User: My target is a bacterial thioredoxin-like fold domain-containing protein: MNIEIFSSPGCGKCGHAKEALRKLADDLNNKLGDDKIHWREVDILEEIDHAVELGVMSTPSIAIDGELIFTSLPSAQKLRTELESRLERDGNNLSDAGSTT
My starting minibinder is: SPALRRTMRLKFELYPSVLKDMIEAMKKAAKELGSEEDKKEVERLKKELEKLEEMSEGLEDEEKMEEILRKFRELMIKMFFKLKELEAKVAAAQ

Co-folded model of the target and the binder:
Amino acid sequence: MNIEIFSSPGCGKCGHAKEALRKLADDLNNKLGDDKIHWREVDILEEIDHAVELGVMSTPSIAIDGELIFTSLPSAQKLRTELESRLERDGNNLSDAGSTT
Amino acid sequence: SPALRRTMRLKFELYPSVLKDMIEAMKKAAKELGSEEDKKEVERLKKELEKLEEMSEGLEDEEKMEEILRKFRELMIKMFFKLKELEAKVAAAQ
């Protein structure tokens, strides 16, 4: 799973969005015992054509496997639910996570 | 070409969004510094953005769209360097 978080200079919420993604990716990778989630920050000023190709209109935005999924900062729960459902569709077992979400 | 015009119209949405975030960050930095000179420069940059937004409205001529996109890129570069300048001044004032 490859996640891109789109940011820009002066984006007030991008730091929080990046930290939330980092924590969630670390937590899920630890539960899986494997680095299944890979993520990077994309600076729109450096990669504006890539951002436009994906339809990014604002920051923060989050794309998963080349598909734009969030166009603003999602709640931590929305982000977790999206990643967990994608991992389960890919055949990963998150047995301890399923009872509380 | 329809595909090219679609791409250019998406940039007309993305550039203003990014530049407005930069303007707000620059306003915060200029206010923290108490610098009237920097506040005036940030306001001039904001006026340039407003002018480019007006020029981009309803534009369908591809040559004119390319010209306006070049001006957006030029303004973005100016704002980026001004933001970095202000951030450095704020850090030095600590």
Where do they meet?

Reply: The target offers a helical patch, where Ile44, Leu45, Ile48 and Val52 lie beside acidic Asp49, and loops spanning Ser8 to Cys11 and Val56 to Thr59. The binder's first helix crosses these, while its third covers target Pro9 and Leu45. All structures and binding outcomes here are computed predictions, not measurements.

User: Can I order the binder with methionine 76 to alanine without worrying about losing binding?

Reply: Yes, predicted binding improves greatly. On the third helix, alanine touches target Leu45 just as methionine does. Binder Tyr15 and Val18 now reach Leu45 too, and Lys11 meets target Ile48, although Leu14 leaves target Val56. The smaller side chain may let the first helix settle closer. This candidate becomes the working design.

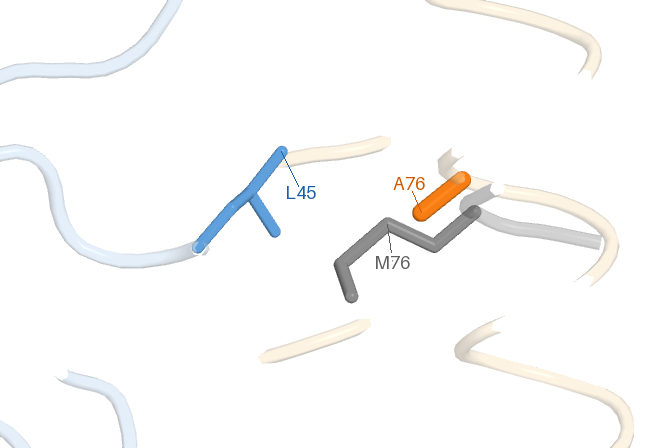
Methionine 76 to alanine beside target Leu45, with the old side chain gray, the new one orange and the target blue. In every panel, a dashed line is a polar contact in that particular model; only those that persist from model to model count as bonds in the text.

User: Is phenylalanine 80 to isoleucine likely to make the binder stickier?

Reply: Yes, it is predicted to be stickier. In the working design, this third-helix phenylalanine rests only on target Pro9, whereas isoleucine spans Pro9 and Leu45. Its compact, branched shape seems to fit between them better. The substitution is kept.

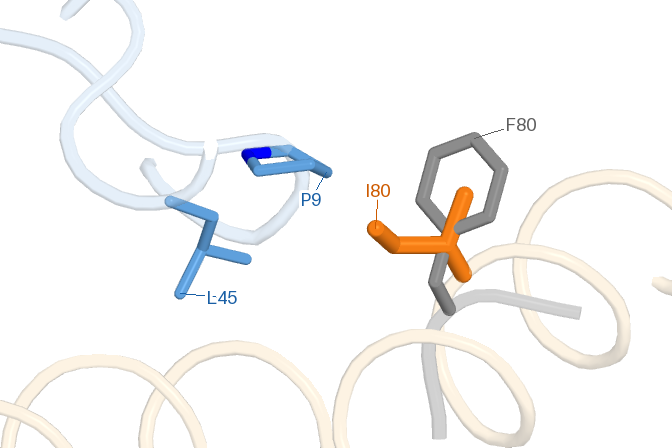
Phenylalanine 80 to isoleucine, with target Pro9 and Leu45.

User: True or false: lysine 11 to isoleucine, leucine 14 to valine and leucine 83 to histidine together cost some binding.

Reply: True, and the predicted loss is large. In the working design, Lys11 forms a salt bridge with target Asp49, Leu14 nestles among target Ile44, Ile48 and Met57, and Leu83 covers target Pro9. The candidate cannot be placed reliably, so its contacts are unknown, and no single substitution can be blamed. None is kept.

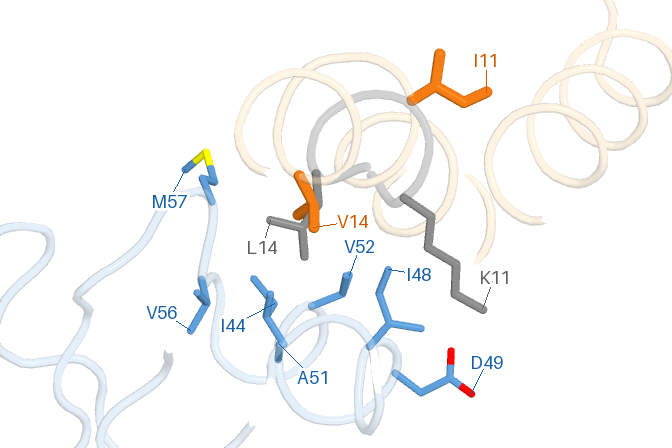
Leucine 14 to valine and lysine 11 to isoleucine, near target Ile44, Ile48, Asp49 and Met57.

User: Pick the word for binding with aspartate 21 to serine: stronger or weaker?

Reply: Weaker, by prediction. This first-helix aspartate lies against target Gly10, while serine only grazes Gly10 and Cys11, perhaps being too short to engage that loop. Aspartate stays.

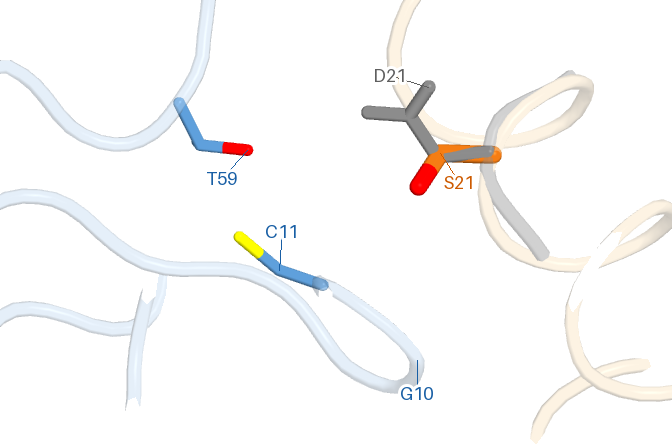
Aspartate 21 to serine, with target Gly10, Cys11 and Thr59.

User: Would one anticipate weaker binding than the working design's from lysine 11 to alanine, alanine 25 to leucine and alanine 76 to serine?

Reply: Yes, much weaker binding is expected. Ala11 loses the salt bridge and merely brushes target Ile48 and Val52. Leu25 meets target Gly10 more fully, and Ser76 still touches target Leu45. Elsewhere, binder Thr7 and Leu19 gain contacts, but Ser17 loses its hydrogen bond to the target's Met57 backbone and Ile80 leaves target Pro9. The missing bridge is a plausible cause, though not an isolated one. The working design stands.

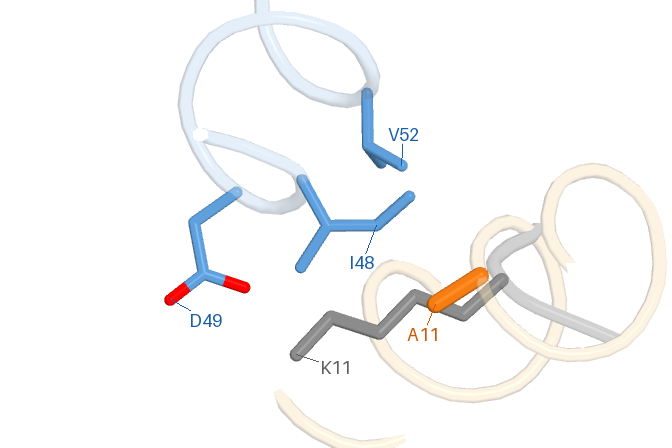
Lysine 11 to alanine, with target Ile48, Asp49 and Val52.

User: How would leucine 14 to phenylalanine change the interaction?

Reply: It is predicted to weaken it. The ring keeps target Ile44 and Ile48 but trades Met57 for Ala51 and Val52. Its first-helix neighbors Lys11, Glu13 and Tyr15 lose touch with target Ile48, Met57 and Leu45, respectively, suggesting that the bulk disturbs their fit. Leucine stays.

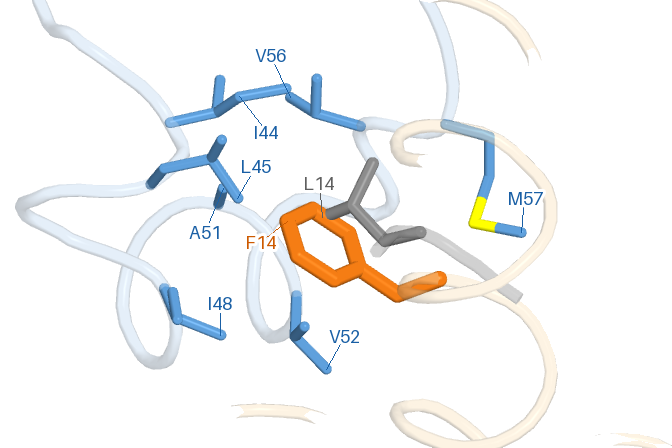
Leucine 14 to phenylalanine, among target Ile44, Ile48, Ala51, Val52 and Met57.

User: Can I order leucine 83 to arginine without risking binding?

Reply: No, predicted binding drops sharply. Arginine still reaches target Pro9 from the third helix, but binder Ile80 loses that proline. A charged group probably suits this nonpolar spot poorly, so leucine remains.

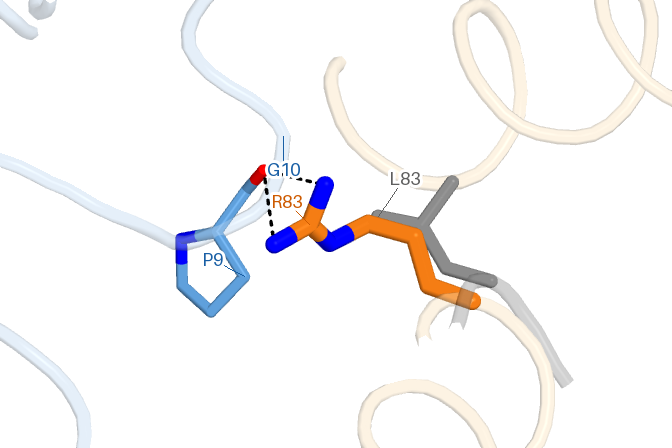
Leucine 83 to arginine, with target Pro9 and Gly10.

User: Is lysine 11 to arginine likely to make the binder stickier?

Reply: No, it is modelled as far less sticky. Arginine preserves the salt bridge to target Asp49 but leans on Val52 instead of Ile48. Positive charge alone appears insufficient, though this shift hardly explains so large a loss. Lysine stays.

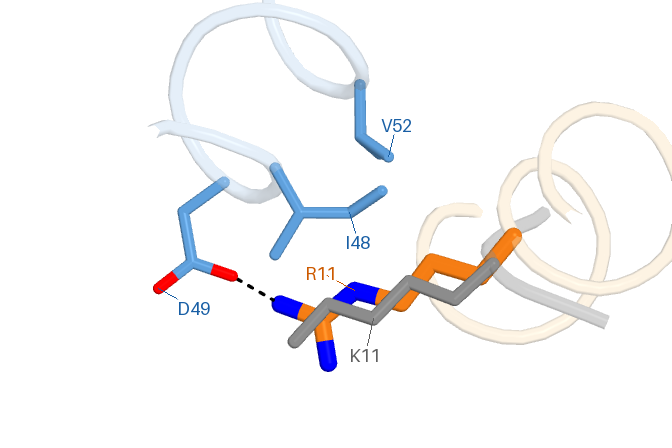
Lysine 11 to arginine, with target Ile48, Asp49 and Val52.

User: True or false: aspartate 21 to glutamate costs some binding.

Reply: False; predicted binding is about the same. The longer side chain exchanges contact with target Gly10 for hydrogen bonds to target Ser8 and Thr59, while binder Met22 loses target Pro9. These effects may cancel. The working design keeps aspartate.

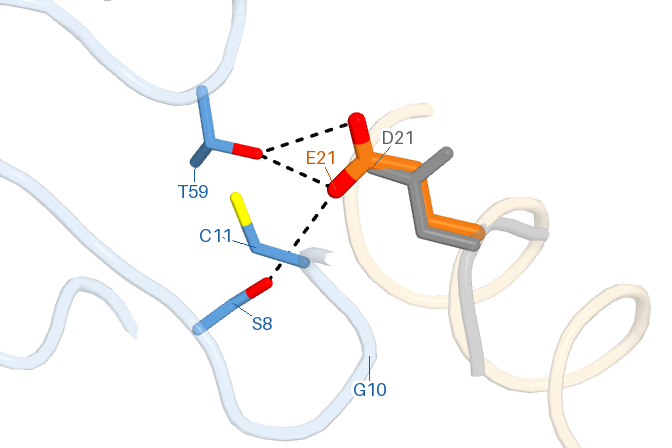
Aspartate 21 to glutamate, with target Ser8, Gly10, Cys11 and Thr59.

User: Stronger or weaker: which describes binding with lysine 11 to tryptophan?

Reply: Weaker, by a wide predicted margin. No dependable bound arrangement emerges, so the new contacts are unknown. A bulky, neutral ring cannot form lysine's salt bridge to target Asp49, which may contribute. The candidate is set aside.

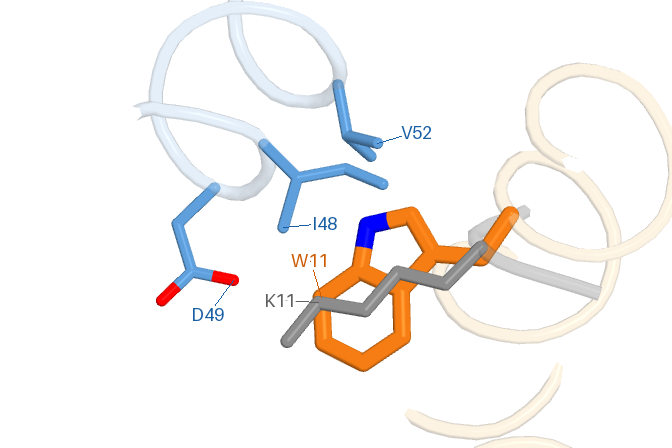
Lysine 11 to tryptophan, with target Ile48, Asp49 and Val52.

User: Would one anticipate poorer binding from glutamate 13 to asparagine?

Reply: No, comparable binding is expected. This first-helix glutamate lies against target Met57, while asparagine makes no lasting target contact, so that interaction seems dispensable. The working design is unchanged.

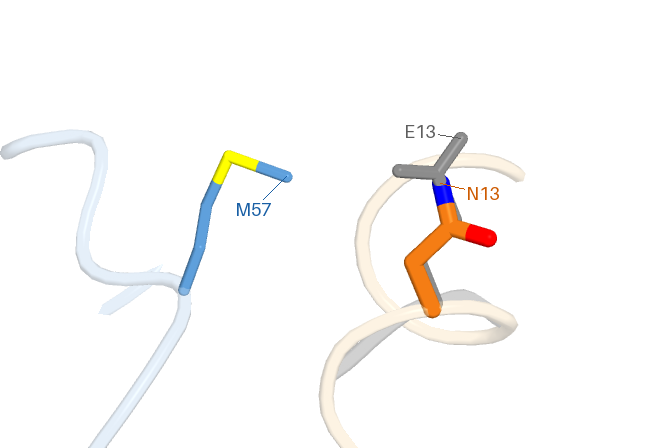
Glutamate 13 to asparagine, beside target Met57.

User: How would lysine 11 to asparagine change the interaction?

Reply: It would weaken it greatly, according to the prediction. The binder's placement becomes uncertain. Short, neutral asparagine presumably replaces neither lysine's charge at target Asp49 nor its hydrocarbon stem against target Ile48. Lysine remains.

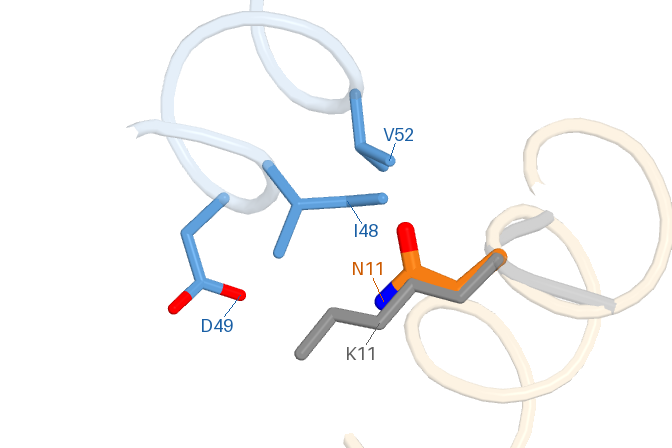
Lysine 11 to asparagine, overlaid on the working design's pose, with target Ile48, Asp49 and Val52.

User: Can I order tyrosine 15 to leucine, aspartate 21 to asparagine and isoleucine 80 to tyrosine together without losing binding?

Reply: No, binding is predicted to drop. Leu15 retains target Ile48 and Tyr80 retains target Pro9, but both positions give up target Leu45. Asn21 trades target Gly10 for a hydrogen bond to target Thr59, and Leu14 regains target Val56. Uncovering Leu45 may outweigh those gains, though the substitutions cannot be judged separately. None is kept.

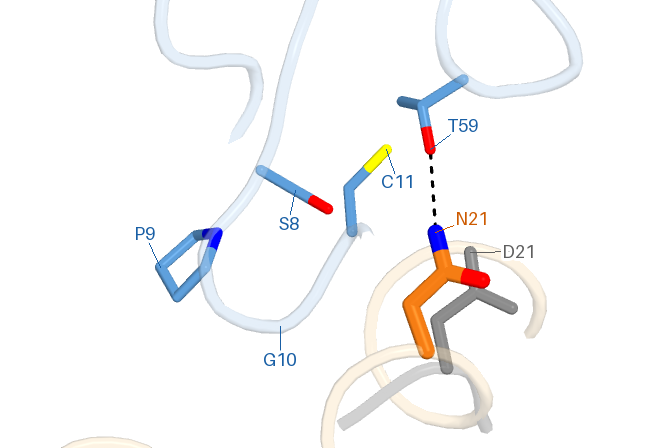
Aspartate 21 to asparagine, with target Ser8 through Cys11 and Thr59.

User: Is glutamate 13 to aspartate likely to make the binder stickier?

Reply: No, predicted binding is essentially unchanged. The shorter acid still touches target Met57, consistent with a tolerant position. Glutamate stays.

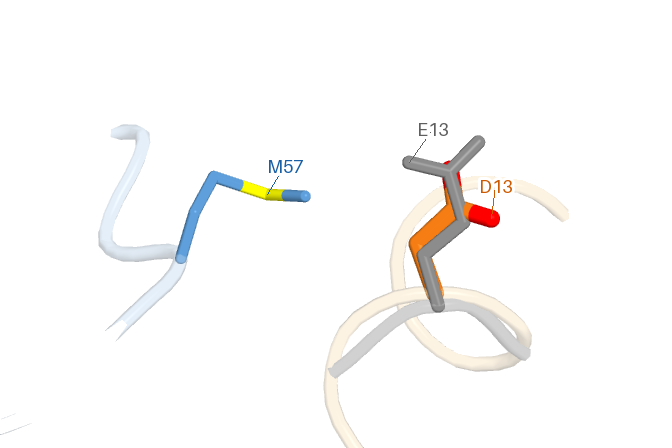
Glutamate 13 to aspartate, beside target Met57.

User: True or false: serine 17 to tyrosine, aspartate 21 to glutamate and methionine 79 to glutamine together cost some binding.

Reply: False; the candidate gains predicted binding. On the first helix, serine's hydrogen bond to the target's Met57 backbone gives way to tyrosine's bond to the Thr59 backbone, with the new side chain lying along target Ser58 and Thr59. Glu21 hydrogen-bonds to target Ser8 and Thr59 and rests against Gly10 and Cys11, while binder Leu14 regains target Val56. Third-helix position 79 has no stable target contact before or after. Glutamate alone makes little difference, so the gain seems to need at least one of its companions. All three enter the working design.

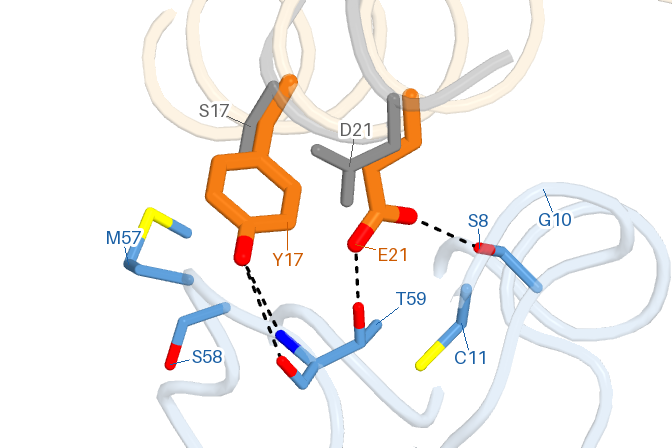
Aspartate 21 to glutamate and serine 17 to tyrosine, with target Ser8, Gly10, Cys11 and Met57 through Thr59.

User: Pick the word for binding with arginine 9 to glutamate: stronger or weaker?

Reply: Neither; it is predicted to be about equal. Neither side chain holds onto the target from this first-helix position, which probably explains why reversing the charge matters little. Arginine stays.

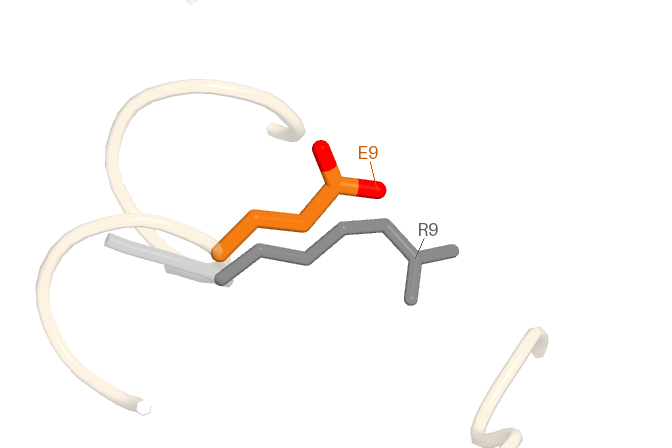
Arginine 9 to glutamate, with no target residue near enough to draw.

User: Which design is best overall?

Reply: The one carrying Tyr17, Glu21, Ala76, Gln79 and Ile80 is predicted to bind far better than the start, with a confidently modelled interface: SPALRRTMRLKFELYPYVLKEMIEAMKKAAKELGSEEDKKEVERLKKELEKLEEMSEGLEDEEKMEEILRKFRELAIKQIFKLKELEAKVAAAQ

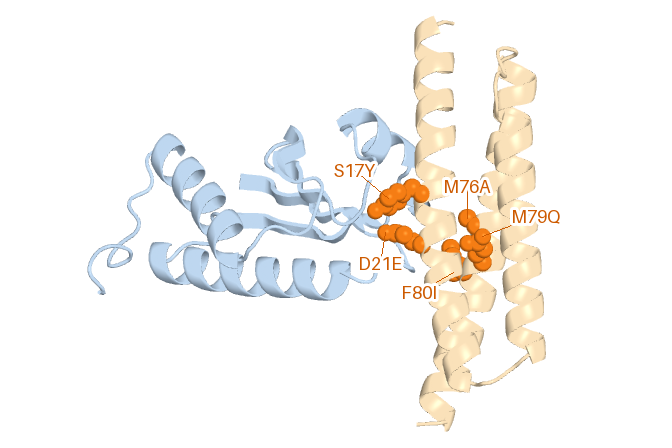
The final complex, with the target pale blue, the binder pale orange and side chains that differ from the start as orange spheres.

User: What does this target want from a binder?

Reply: At the helical patch, the predictions favor binder Lys11, pairing with target Asp49 while lying against Ile48, and a medium-sized aliphatic Leu14. Around target Leu45 and Pro9, they favor small Ala76, branched Ile80 and nonpolar Leu83, alongside binder Tyr15 and Val18. At the loops, they favor long hydrogen-bonding side chains, Tyr17 and Glu21, as part of a combination with Gln79. Binder positions 9 and 13 tolerate the substitutions tried.

The predictions argue against replacing binder Lys11, even with arginine, and against phenylalanine at 14, serine at 21, arginine at 83, or the bulkier methionine at 76 and phenylalanine at 80.